Q: The target is the putative HTH-type transcriptional regulator YybR, from Alphaproteobacteria.

Target sequence: MKHEELEHHCQIEALITAISGRWKLLIIYWLAQGSCRFNQLQRNLGRITHRTLTRQLTELQEAGFVLRKDFKSIPPHVEYSLTELGQSLIPLLREMHDWAAQNADKLPPPSGFPK

Starting minibinder: SSSSLSEDLRKALYFIFYYSWMAQEADPPGSIEEYAEVIEMARELFPDNPRLLAIFLKAIAADREDALADADDD

A: Every structure and every effect on binding discussed here comes from computational prediction rather than measurement.

Q: What does E34L, in the binder's second helix, do?

A: The modelled interface improves, and this variant becomes the current lead. The glutamate has no stable partner on the target, whereas the leucine rests against target F113. A nonpolar side chain probably suits that aromatic ring better than a carboxylate, which prefers to stay in water.

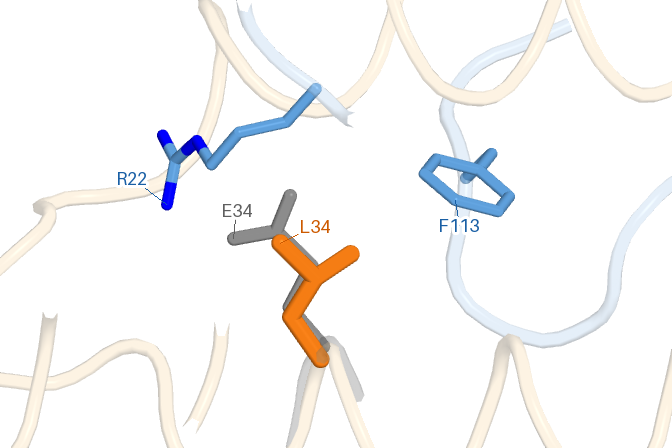
E34L, with the old side chain in gray, the new one in orange and target R22 and F113 in blue. In every panel, a dashed line is a polar contact in that particular model; only those that persist from model to model count as bonds in the text.

Q: What about reversing a charge in helix 3 with R51E?

A: That is predicted to impair binding severely. Binder R51 forms a salt bridge with target E13, while the glutamate only grazes target H9. Replacing an attraction with a likely repulsion may explain the result. Farther away, binder Y19 and Y35 also lose their contacts with target R22.

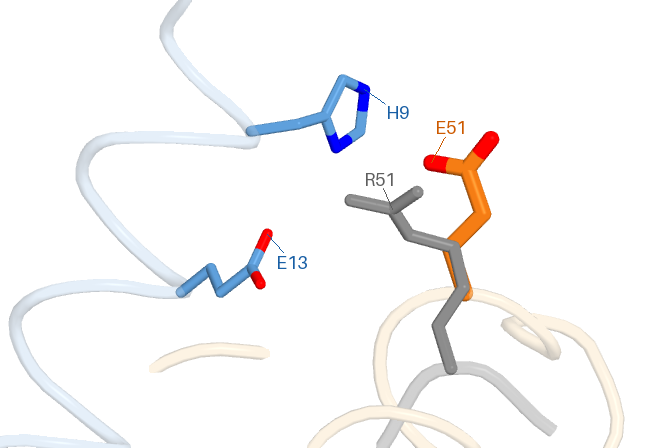
R51E, shown with target H9 and E13.

Q: How does E7D, in helix 1, fare?

A: It comes out far behind the current lead in the prediction. Neither acid touches the target consistently, so local contacts do not explain this. The losses lie elsewhere: binder A23 and Y35 give up hydrogen bonds to target R22, and binder A59 leaves target S20.

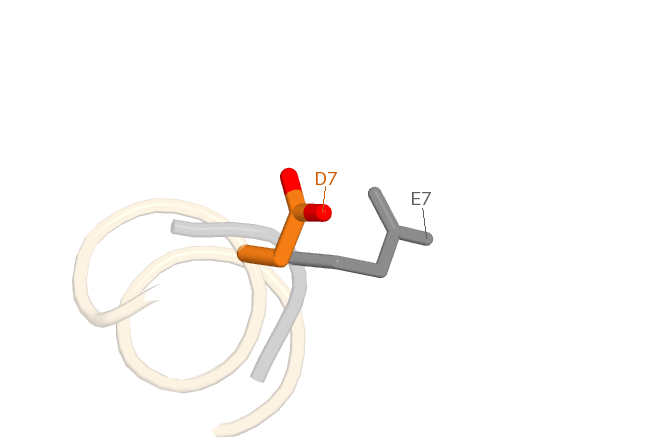
E7D, with the old binder overlaid on the new pose and no target residue near enough to draw.

Q: And R10A together with F17Y, both in helix 1?

A: The pair is predicted to be neutral and is not kept. Alanine gives up the arginine's contact with target W99, while tyrosine meets target H97 just as phenylalanine does. The arginine's contact may be worth little, though the two mutations could also offset each other.

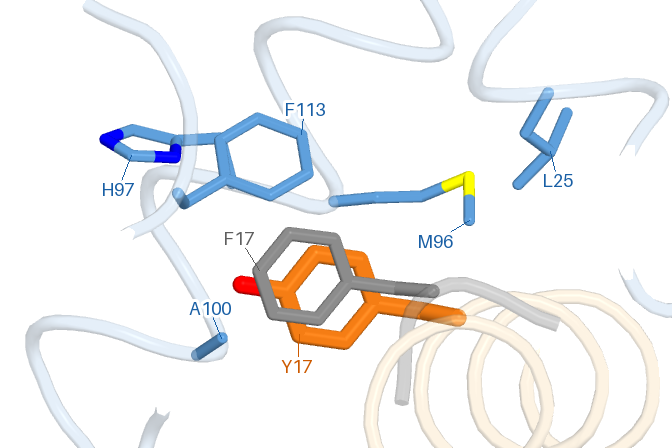
F17Y among target L25, M96, H97, A100 and F113.

Q: What happens with Y18I, in the same helix?

A: The modelled interface deteriorates. Isoleucine keeps the tyrosine's contact with target P110 and adds target F113, but binder Y19, A23 and Y35 lose interactions with target R22. Swapping a flat ring for a branched side chain may alter how the helix sits, at a cost that outweighs the local gain.

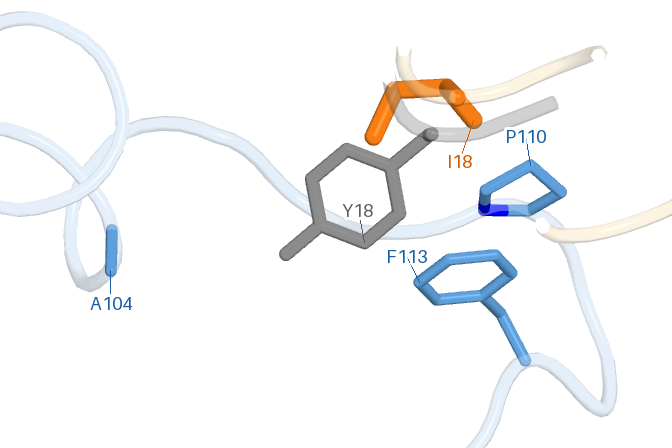
Y18I beside target A104, P110 and F113.

Q: What is the effect of L5A, near the start of helix 1?

A: It is predicted to diminish binding sharply. Leucine lies against target H9, whereas alanine touches target H8 instead. The hydrogen bonds from binder A23 and Y35 to target R22 disappear too. In this background, the longer side chain may help steady the end of the helix.

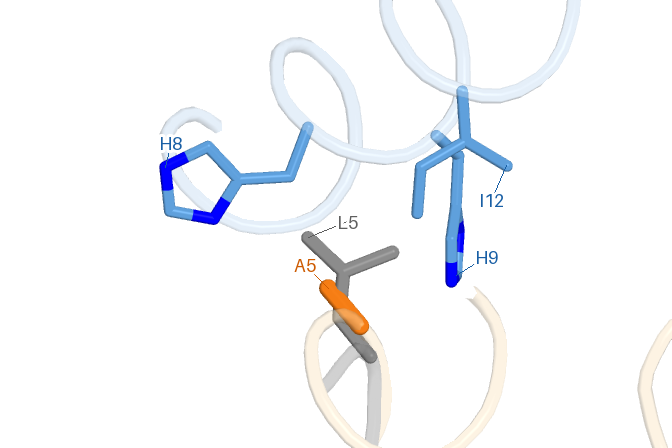
L5A with target H8, H9 and I12, the old binder superimposed on the new pose.

Q: How about A62W, in helix 3?

A: This mutation is predicted to be strongly deleterious. Alanine just brushes target R55, and tryptophan finds no lasting contact at all. Binder F17 loses target H97, and the same hydrogen bonds to target R22 break. A large, rigid ring seems a poor match for this charged part of the target.

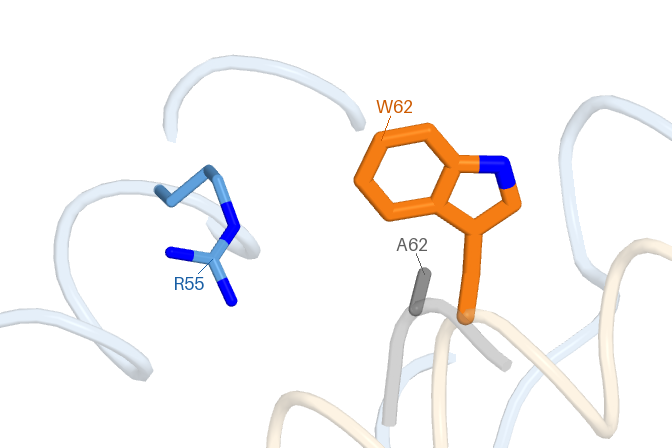
A62W near target R55.

Q: What do A59Y and A69Q, also in helix 3, do together?

A: The modelled interface deteriorates greatly. Binder A59 sits against target S20, but tyrosine meets target T17 instead, and the binder shifts on the target. Position 69 only skims target R51, before and after. Crowding at position 59 is a plausible cause, although neither mutation is tried alone.

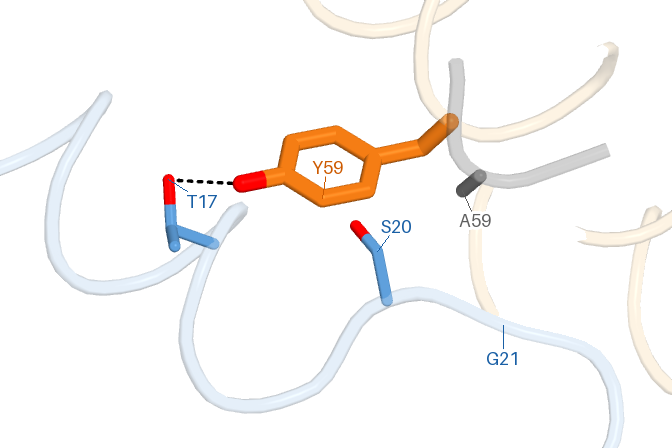
A59Y with target T17, S20 and G21.

Q: Back in helix 1, what does R10M do?

A: It is predicted to boost binding, and it joins E34L in the current lead. Arginine touches only target W99, while methionine lies against target E95, M96 and W99. Its flexible, uncharged chain probably settles better onto this largely nonpolar helical surface. Binder K11 also gains target W99, and binder L5 reaches target H8 and I12.

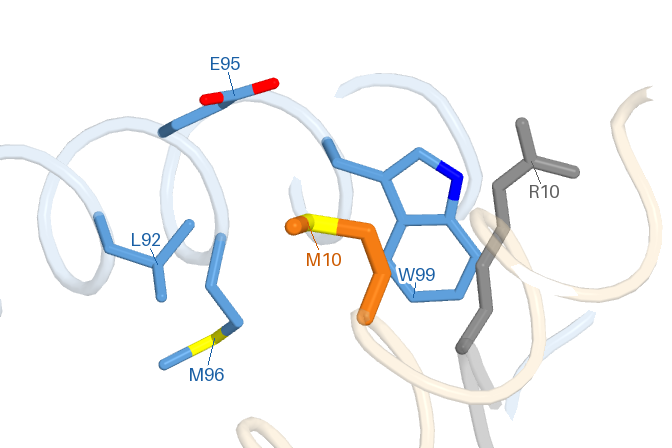
R10M alongside target L92, E95, M96 and W99.

Q: What about M10E, combined with E33D in helix 2?

A: In the prediction, this variant falls far behind. Glutamate keeps none of the methionine's contacts, and binder K11 and Y14 lose target W99 and M96, respectively. Position 33 makes no regular contact with the target, whichever acid it holds. A negative charge close to target E95 is the likelier problem, but E33D cannot be ruled out.

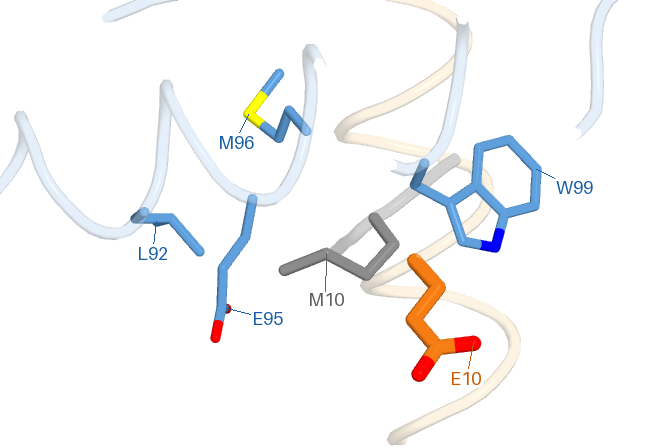
M10E, drawn with target L92, E95, M96 and W99.

Q: How do Y18F in helix 1 and E44F in helix 2 fare?

A: Together they are predicted to impair binding. The ring at position 18, now lacking its hydroxyl, no longer stays against target P110. Phenylalanine at 44 touches target P108, as the glutamate already does. Hydrogen bonds from binder S20 to target G21 and from binder A23 to target R22 also vanish. Either mutation could be responsible.

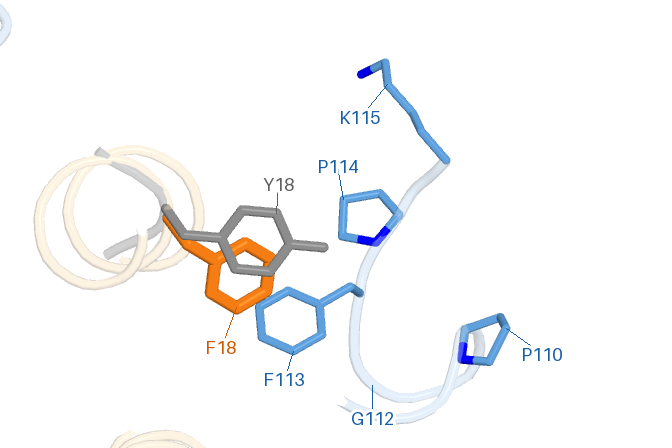
Y18F with target P110, G112, F113, P114 and K115.

Q: And M10R with M22Y, both in helix 1?

A: The modelled interface deteriorates drastically. Tyrosine reaches target F113, where binder M22 has no settled contact, but the restored arginine keeps only target W99 and loses target E95 and M96. That fits the earlier preference for methionine over arginine, though M22Y may add to the drop.

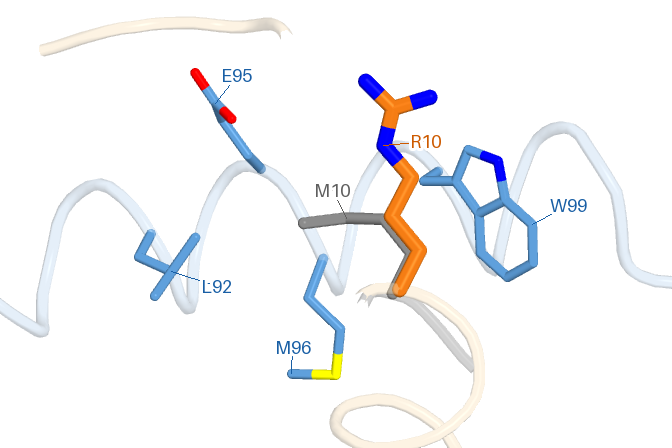
M10R facing target L92, E95, M96 and W99.

Q: What does F56W, in helix 3, change?

A: It is predicted to be deleterious. Both rings contact target I16, but with tryptophan, binder L5 loses target I12, and binder S20 and A23 lose their hydrogen bonds to target G21 and R22. The larger ring may nudge helix 1 out of position.

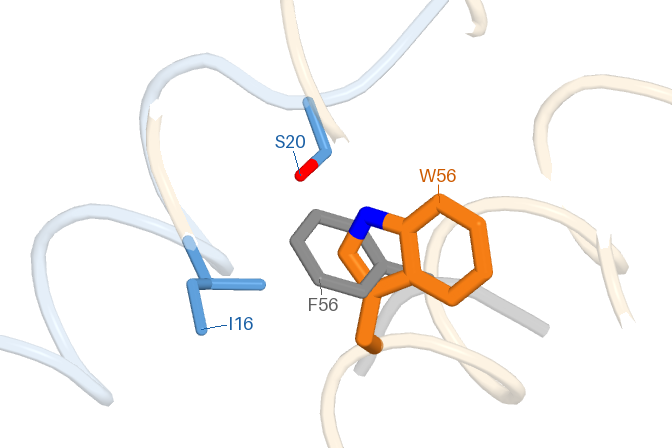
F56W next to target I16 and S20.

Q: What comes of pairing M10W with L13V in helix 1?

A: The pair is predicted to diminish binding greatly. Tryptophan keeps target M96 and W99 but not E95, while the shorter valine keeps target M96 but not L92. Binder K11 and F17 also lose target W99 and M96, respectively. The fit along this target helix seems to loosen, whether from tryptophan's bulk, valine's shorter reach or both.

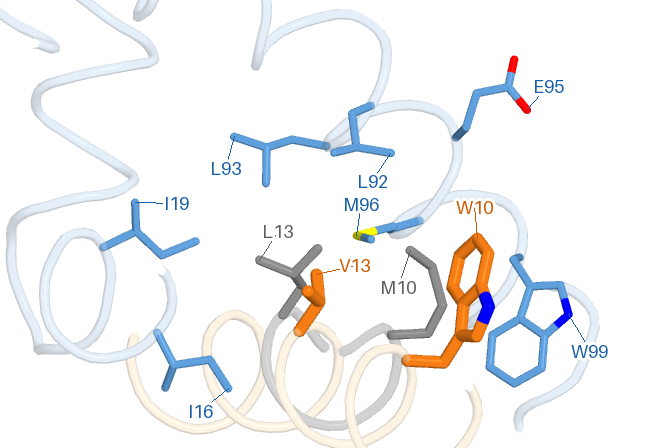
M10W and L13V with target I16, I19, L92, L93, E95, M96 and W99.

Q: What about A62R, in helix 3?

A: Predicted binding is essentially unchanged, so the current lead stands. Alanine has no steady partner here, while arginine forms a salt bridge with target E59. Meanwhile, binder I55 and A59 lose target I16 and S20. Those losses may cancel the gain, and salt bridges exposed to water often contribute little.

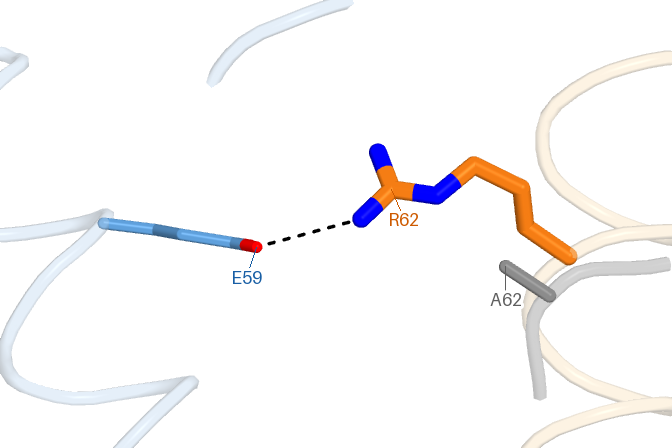
A62R, shown with target E59.

Q: How does F56K, in the same helix, turn out?

A: It is predicted to impair binding badly. Lysine still touches target I16 and adds a hydrogen bond to target S20, but binder L52 loses its contact with target I16. Holding a charge against this nonpolar surface probably costs more than one hydrogen bond can repay.

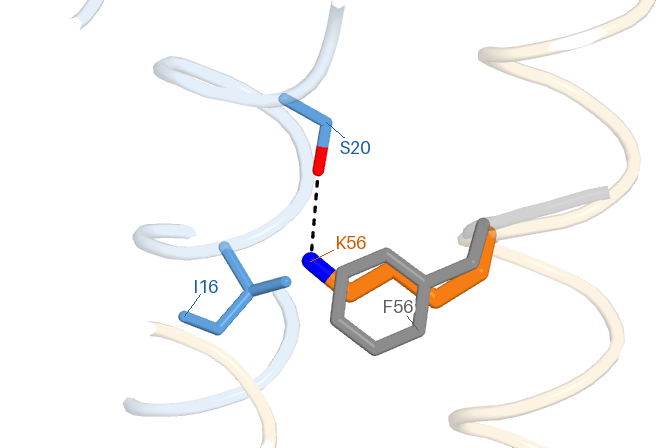
F56K beside target I16 and S20.

Q: And D63Y, two turns farther along?

A: This variant comes out far behind in the prediction. Aspartate lies against target R22 and hydrogen-bonds to its backbone. With tyrosine, the binder cannot be placed reliably on the target, so there are no trustworthy new contacts to describe. The small acid may be an anchor at this loop that a bulky, neutral ring cannot replace.

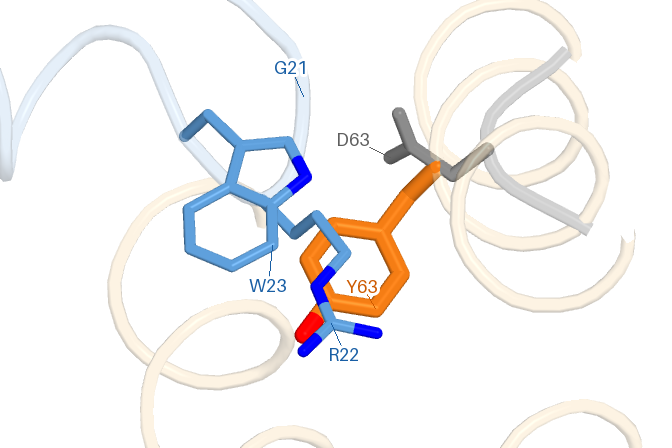
D63Y with target G21, R22 and W23, the variant overlaid on the earlier design's pose.

Q: What happens when A12S in helix 1 is combined with A62R?

A: The combination is predicted to be beneficial, and both mutations enter the current lead. Serine touches target I16, as alanine does. Arginine again forms a salt bridge with target E59, and it now lies against target R55, despite the nearby positive charges of that residue and target K24. Binder M41 also gains target P108. Since A62R alone is neutral, the serine seems to matter, by itself or together with the arginine, but its contacts do not show why.

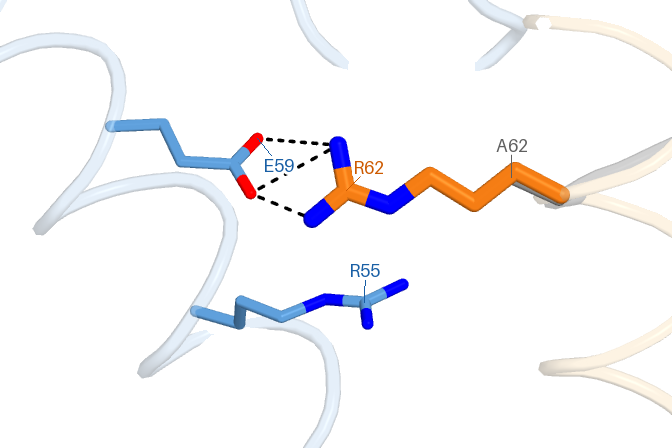
A62R alongside target R55 and E59.

Q: What do L5A and M10Y, both in helix 1, do together?

A: They come out about level with the current lead in the prediction and are not carried forward. Alanine keeps target H9 and trades target I12 for H8. Tyrosine retains the methionine's contacts with target E95, M96 and W99 and adds a hydrogen bond to E95, while binder D8 gains one to target H9. These bonds may make up for L5A, which alone is predicted to be very harmful, although that result comes from an earlier background.

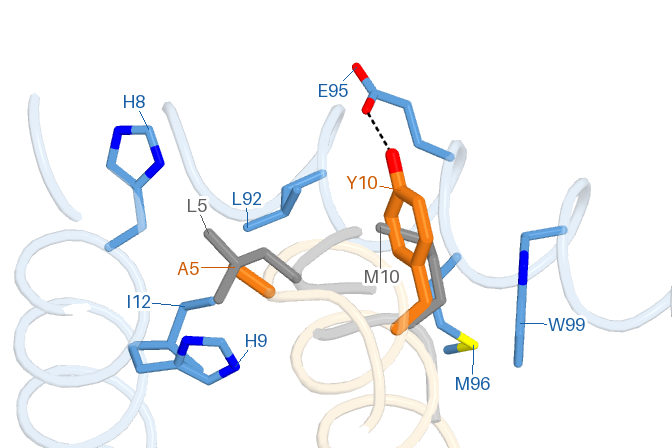
M10Y and L5A with target H8, H9, I12, L92, E95, M96 and W99.

Q: Which design is best overall?

A: The one carrying R10M, A12S, E34L and A62R. It comes out far ahead of the starting design in the prediction, and its interface is modelled with confidence.

Final minibinder: SSSSLSEDLMKSLYFIFYYSWMAQEADPPGSIELYAEVIEMARELFPDNPRLLAIFLKAIARDREDALADADDD

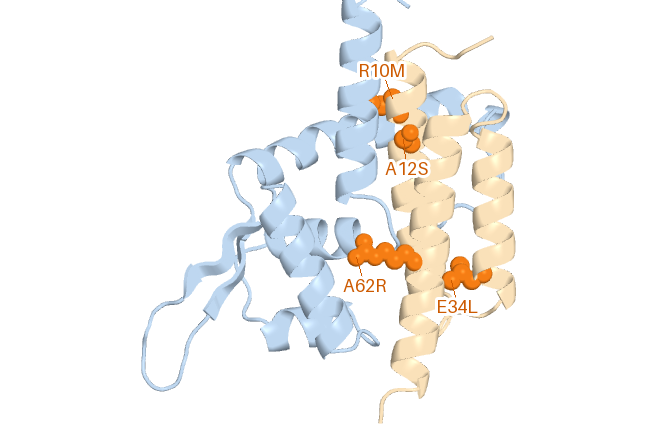
The whole final complex, with the target in pale blue, the binder in pale orange and the side chains that differ from the start as orange spheres.

Q: What does this target want from a binder?

A: The predictions favor a broad nonpolar face with charged and polar contacts around it. In binder helix 1, M10, L13, Y14 and F17 gather around target M96, while binder I16 meets target I16, I19 and L25. Position 10 does best with a sizeable, uncharged side chain: methionine beats arginine, and tyrosine appears tolerated. Leucine at 5 and 13 and tyrosine at 18 are the safer choices. Leucine is also favored over glutamate at 34, although its contact with target F113 does not persist in the final model.

In helix 3, the predictions favor phenylalanine at 56, against target I16, and probably a small residue at 59, against target S20. Complementary charges flank these: binder R51 pairs with target E13, binder R62 with target E59, binder D66 with target R55 and binder D70 with target R51. Arginine at 62 shows a predicted benefit only in the company of serine at 12.

Target R22 looks like a hub, hydrogen-bonded by binder S20, Y35, D63 and the backbone of A23, and many variants that fall behind lose some of their contacts with it. The predictions disfavor an acid at binder position 51, lysine or tryptophan at 56, bulky rings at 62 and 63, and probably a charge at 10 or a ring at 59. Even a conservative mutation with no direct contact, such as E7D, can carry a large predicted cost, so each change is best judged across the whole interface.